Designing a nanobody against a chorismate mutase

The site on this chorismate mutase from Spirochaetota posed a problem of mixed chemistry. Its helices, strands and loops placed acidic and basic side chains close to hydrophobic ones. A binder had to cover the nonpolar surface without burying charges that had no partner.

Target sequence: MMVYAVRGAIQIGSNTREAVTDSATELIKRILKINHLTENSIISIVFSVTKDITAYNPAAAIRLNGFDKVPLFCVQEAYMEAQMPLIIRVLITYNSKENINPVPVYLNGAEKLRPDLFR

The starting design was a 121-residue nanobody (VHH): QVQLVESGGGLVQAGGSLRLSCAASGFISDDSYMRWYRQAPGKEREWVAAIWRDGGSAYYADSVKGRFTISRDNAKNTVYLQMNSLKPEDTAVYYCNVLNFKVPGGKDNYWGQGTQVTVSA

Residues were numbered sequentially along each chain, not by an antibody convention. All structures and binding outcomes were computed, and none was measured. Each trial applied an edit to the best design so far, called the baseline, which at first was the starting design.

1. Tyr33Leu replaced an aromatic residue in the binder's CDR1. The starting design had no reliable pose, so the tyrosine had no assignable contacts. Relative to the baseline, the edit lowered predicted affinity. The variant's placement was also uncertain, leaving the result without a structural explanation.

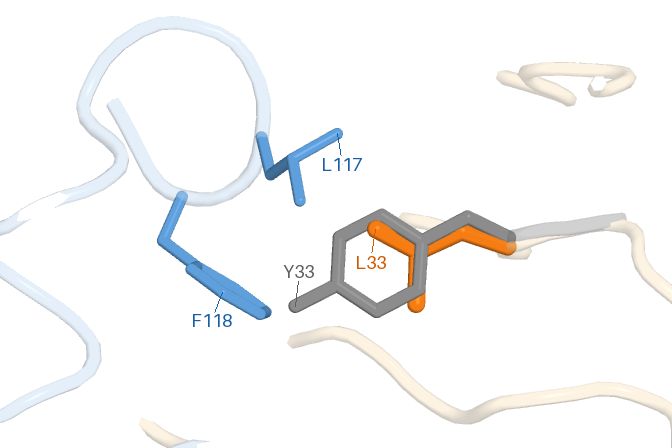
Tyr33Leu near target Leu117 and Phe118, with the old binder laid onto the new pose; in the close-ups, the old side chain is gray, the new one orange and target residues blue. Here and below, any dashes link polar atoms that lie close in one sampled model; some don't hold up in repeat predictions, and the text doesn't count them.

2. Leu99His changed a CDR3 residue whose contacts were likewise unknown. For this edit, predicted binding was much higher, and the variant became the baseline. The binder now had a well-defined pose, with His99 against target Phe118. A flat, polar ring probably suited that aromatic neighbor better than a branched aliphatic chain did.

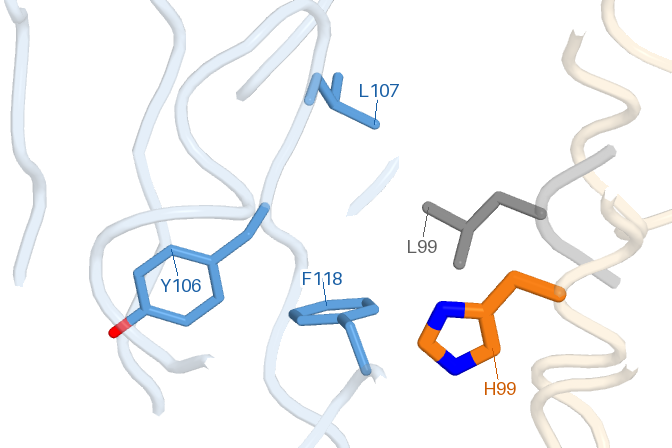
Leu99His with target Tyr106, Leu107 and Phe118.

3. Trp52Ile altered a CDR2 residue that hydrogen-bonded to target Glu26 and lay against target Arg30, Ile34 and Leu107. Modelled binding strength seemed far lower than for the baseline, and the edit was dropped. No dependable pose remained. Isoleucine kept the hydrophobic character but probably could not replace the indole's broad face and NH donor.

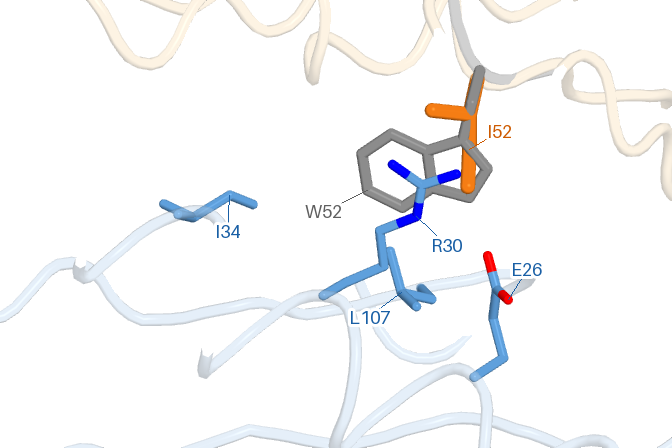
Trp52Ile laid onto the earlier pose, with target Glu26, Arg30, Ile34 and Leu107.

4. Arg35Gly removed a CDR1 side chain that hydrogen-bonded to the backbone of target Tyr106 and both packed and formed a salt bridge with target Glu111. The edit sharply lowered predicted affinity, and the binder could no longer be placed reliably. Glycine may have loosened the local backbone, so the result did not establish that arginine's contacts were essential.

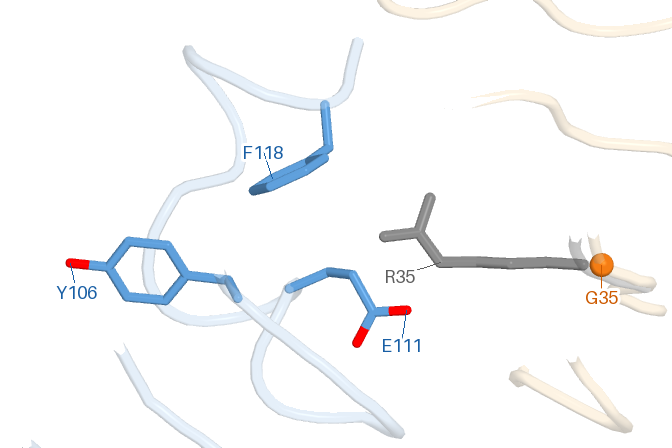
Arg35Gly laid onto the earlier pose, with target Tyr106, Glu111 and Phe118.

5. Asn109Gly changed a CDR3 residue that rested on target Phe118 and hydrogen-bonded to its backbone. Computed binding was much lower, so the baseline stood. The variant had no settled pose. Glycine offered no side chain to cover the phenylalanine and may also have made the loop more mobile.

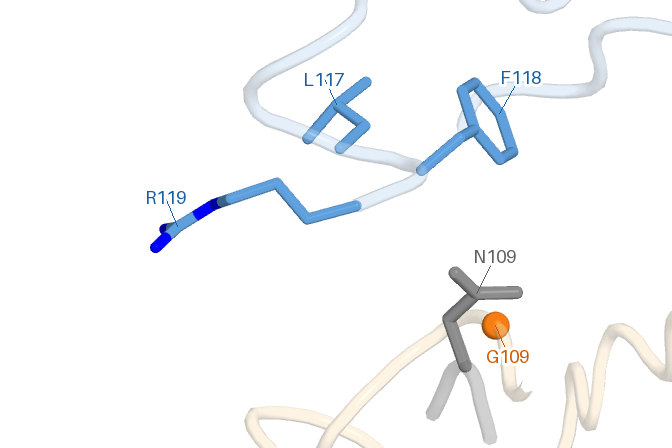
Asn109Gly with target Leu117, Phe118 and Arg119.

6. Asn109Trp put a large ring in place of the same asparagine, the partner of target Phe118. Predicted binding strength was higher than for the baseline, and the edit was carried forward with Leu99His. Trp109 lay against target Glu111, Phe118 and Arg119. This wider coverage apparently outweighed the loss of the backbone hydrogen bond and of binder Asp31's packing against target Lys33.

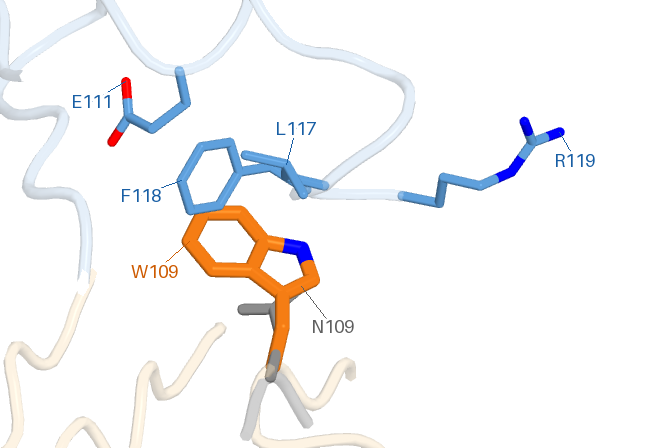
Asn109Trp with target Glu111, Leu117, Phe118 and Arg119.

7. Trp109Asp exchanged the indole that covered target Glu111, Phe118 and Arg119 for a small acid. The edit greatly lowered predicted affinity and was discarded. Asp109 hydrogen-bonded with target Arg119, but binder Arg35 and Trp111 lost their bonds to the target backbone at Tyr106 and Arg119, respectively. The new polar contacts seemed a poor substitute for aromatic packing.

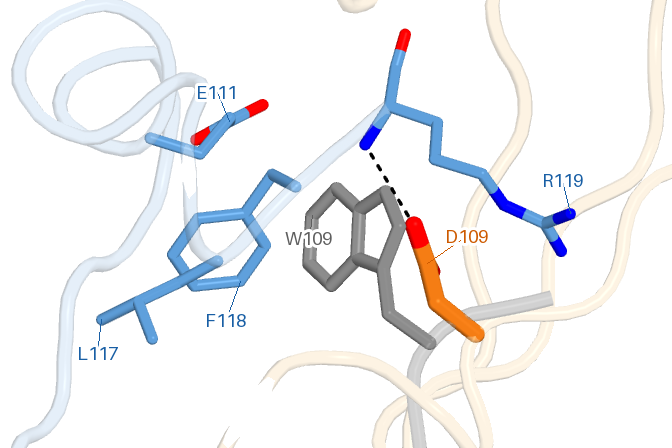
Trp109Asp with target Glu111, Leu117, Phe118 and Arg119.

8. Trp109Ser placed a small, neutral hydroxyl where tryptophan had met target Glu111, Phe118 and Arg119. Modelled binding was far lower. Ser109 made no lasting contact, and the salt bridge from binder Glu44 to target Lys112 disappeared. Since a neutral residue also fared badly, aspartate's charge was unlikely to be the whole explanation for the previous result.

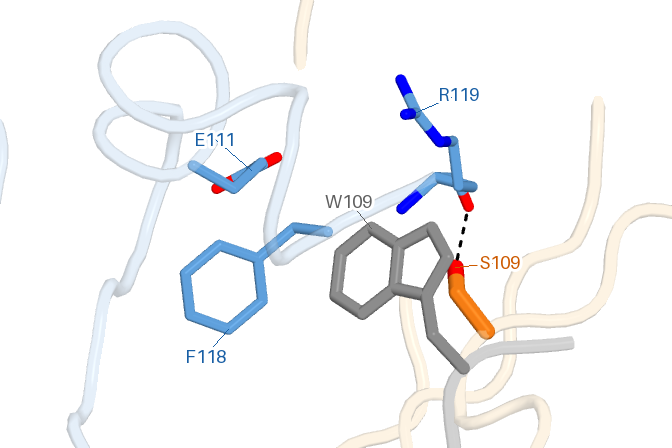
Trp109Ser with target Glu111, Phe118 and Arg119.

9. Trp109Ala left only a methyl group to face target Glu111, Phe118 and Arg119. Predicted binding strength fell far below the baseline, which kept its tryptophan. The pose became uncertain. Nonpolar character alone was apparently insufficient, and the series suggested that this position rewarded a large contact surface.

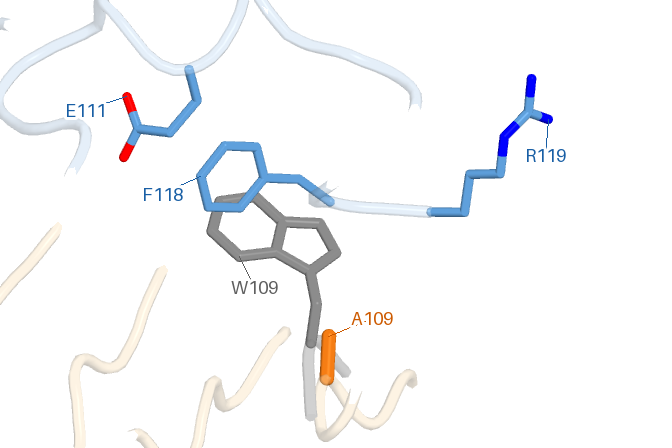
Trp109Ala with target Glu111, Phe118 and Arg119.

10. Phe101Tyr added a hydroxyl to a CDR3 ring that sat against target Ile34 and Val105. The edit lowered computed affinity and was not kept. Tyr101 retained those neighbors and also reached target Val103, while binder Asp31 lost contact with target Ile34. The hydroxyl may have been costly to bury in this hydrophobic patch, where it showed no hydrogen bond to the target.

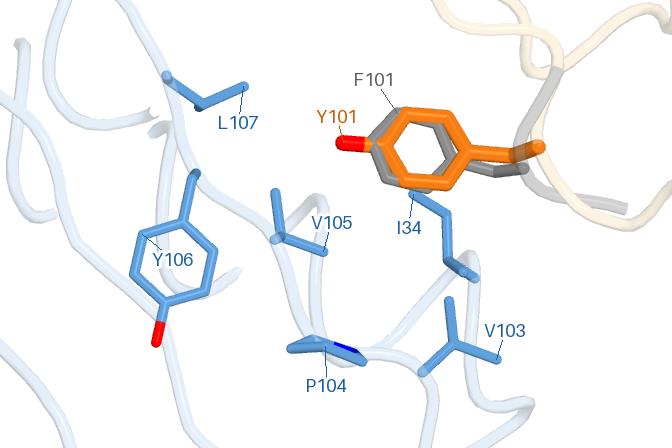
Phe101Tyr with target Ile34, Val103, Pro104, Val105, Tyr106 and Leu107.

11. Trp52Glu introduced an acid where the CDR2 indole bonded to target Glu26 and covered target Arg30, Ile34 and Leu107. Predicted binding was much lower, with no trustworthy pose. Glutamate might have paired with the arginine, but it also risked repelling Glu26. Like isoleucine, it lacked the ring and the donor, which was the likelier common cause.

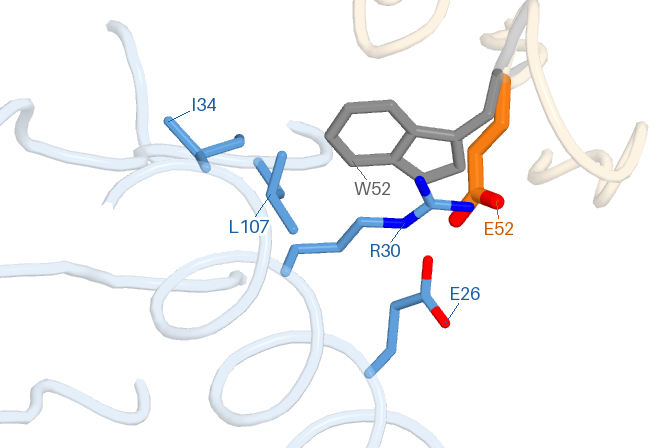
Trp52Glu laid onto the earlier pose, with target Glu26, Arg30, Ile34 and Leu107.

12. His99Leu restored the original CDR3 residue in place of the histidine that touched target Phe118. Expected binding strength was far lower than for the baseline, so histidine stayed. The pose again became indeterminate. Even with Trp109 present, the binder appeared to depend on His99.

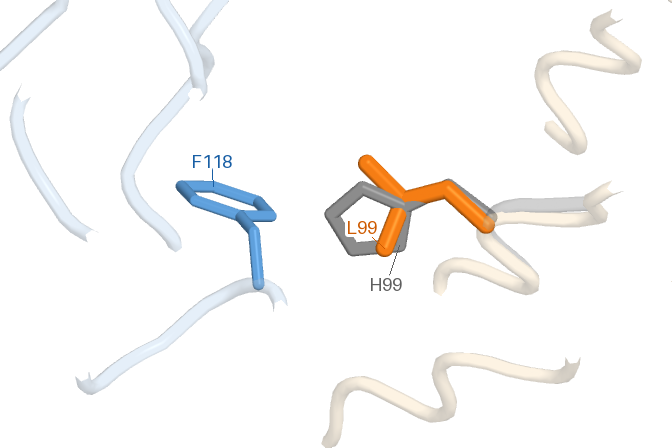
His99Leu with target Phe118.

13. Arg35Ser shortened the CDR1 residue that bonded to the backbone of target Tyr106 and paired with target Glu111. The edit raised predicted affinity and joined Leu99His/Asn109Trp in the baseline. Ser35 had no persistent target contact, so the contacts did not explain the gain. Serine may have relieved crowding without the flexibility of glycine, although glycine had been tested before Trp109 was present.

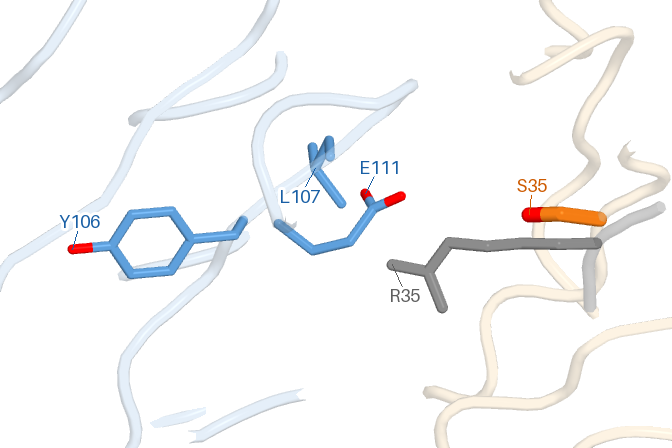
Arg35Ser with target Tyr106, Leu107 and Glu111.

14. Asp54Asn neutralized a CDR2 carboxylate that formed salt bridges with target Arg30 and Lys33. Computed binding was much lower, and the aspartate was retained. The variant could not be positioned with confidence. Because the two side chains are nearly the same shape, the result pointed to a need for negative charge beside this basic stretch of helix.

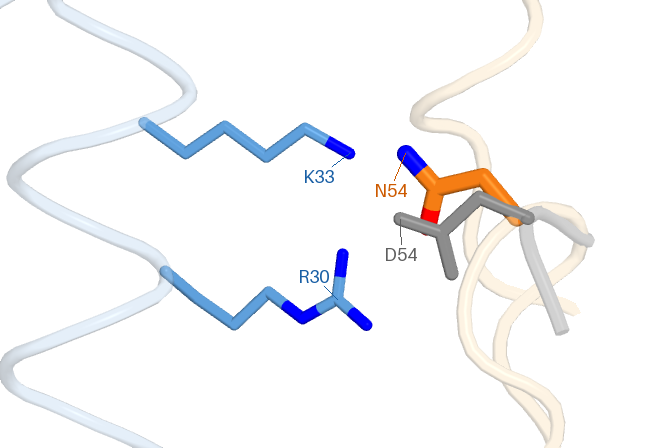
Asp54Asn laid onto the earlier pose, with target Arg30 and Lys33.

15. His99Thr replaced the ring beside target Phe118 with a short polar side chain. Modelled binding strength seemed lower than for the baseline. Thr99 made no stable target contact; binder Tyr37 also lost its packing with target Glu111, and binder Trp111 its bond to the backbone of target Arg119. Together with the leucine results, this suggested that histidine's ring mattered more than polarity alone.

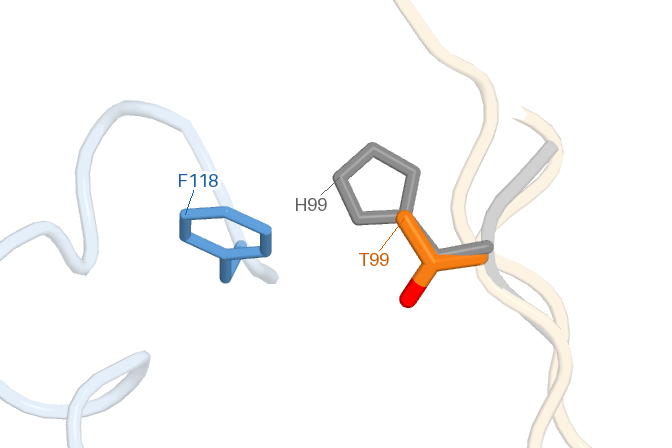
His99Thr with target Phe118.

16. Ala50Asn enlarged a CDR2 residue that only grazed target Asn108. The edit lowered predicted affinity and was set aside. Asn50 hydrogen-bonded to target Asn108, and binder Tyr59 gained contact with the same residue, but binder Tyr37 lost its packing with target Glu111. The new bond may not have repaid the cost of desolvating an amide and disturbing the nearby fit.

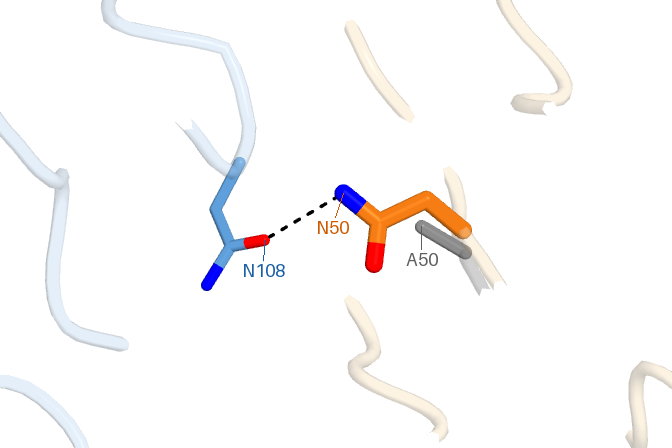
Ala50Asn with target Asn108.

17. Gly106Arg added a long, charged side chain at a CDR3 position that just brushed target Leu117 and Phe118. Predicted binding was about steady, and the baseline was unchanged. Arg106 formed no lasting contact with the target. It probably pointed into solvent, where it neither helped nor interfered.

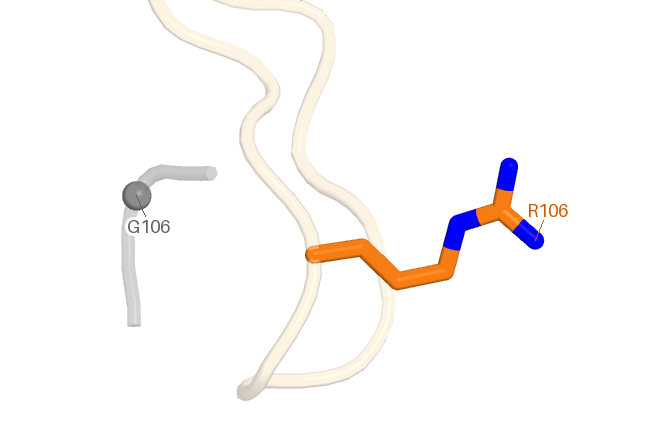
Gly106Arg, with the old binder laid onto the new pose and no target residue close enough to be drawn.

18. Gly56Arg made the same substitution in CDR2, where the glycine lightly touched target Arg30. Computed binding strength was far lower than for the baseline, and no reliable pose was found. The new arginine may have been repelled by the target's own, or the loop may have needed a backbone shape that glycine adopts easily.

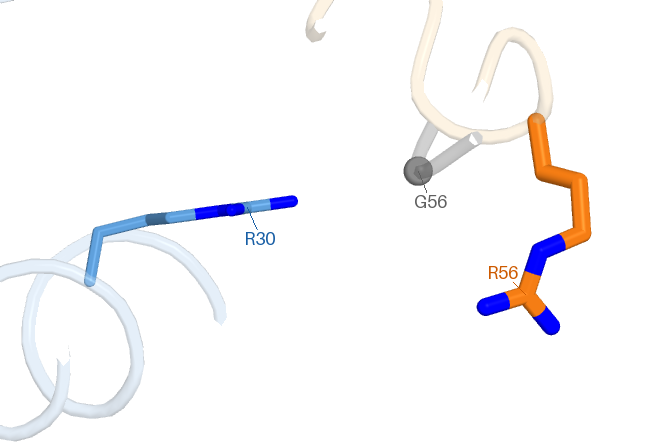
Gly56Arg laid onto the earlier pose, with target Arg30.

19. Gly105Asp placed an acid at a CDR3 position in marginal contact with target Leu117. The edit greatly lowered predicted affinity and was not adopted. Asp105 found no steady partner, the pose shifted, and binder Phe101 lost contact with target Val103. The glycine may have supported a loop conformation that held the phenylalanine in place.

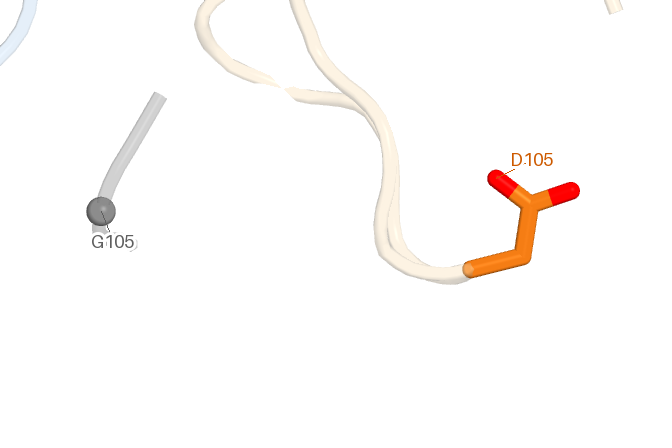
Gly105Asp, with the old binder laid onto the new pose and no target residue close enough to be drawn.

The best design overall carried Arg35Ser/Leu99His/Asn109Trp. It had a confidently modelled interface, and its predicted binding was far stronger than that of the starting design.

Final sequence: QVQLVESGGGLVQAGGSLRLSCAASGFISDDSYMSWYRQAPGKEREWVAAIWRDGGSAYYADSVKGRFTISRDNAKNTVYLQMNSLKPEDTAVYYCNVHNFKVPGGKDWYWGQGTQVTVSA

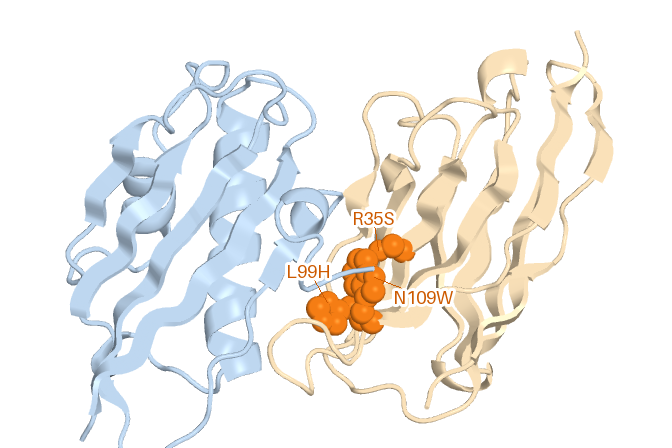
The whole final complex, with the target in pale blue, the binder in pale orange and the side chains that differ from the start as orange spheres.

The predictions favored rings at the main packing positions of the binder. Target Phe118 was best served by His99 and the large Trp109, which also covered target Glu111. The hydrophobic patch of target Ile34, Val103 and Val105 preferred Phe101 without a hydroxyl. Binder Trp52 supplied both a broad face for target Arg30 and Leu107 and a donor for target Glu26, while the basic pair of target Arg30 and Lys33 called for a negative charge at binder position 54.

Other contacts completed the modelled interface, though they were not varied in that pose. Binder Asp31 and Glu44 formed salt bridges with target Lys33 and Lys112, respectively. Binder Tyr33, Tyr37 and Tyr59 hydrogen-bonded to target Asn108, Glu111 and Glu26, in that order, and binder Trp111 bonded to the backbone of target Arg119.

Elsewhere on the binder, the predictions favored small residues: serine at 35, alanine at 50 and glycine at 56 and 105, with position 106 tolerating arginine. They argued against glycine at 35, against giving up the rings at 52, 99 and 109, against neutralizing Asp54, and against adding a polar contact at the expense of the surrounding packing.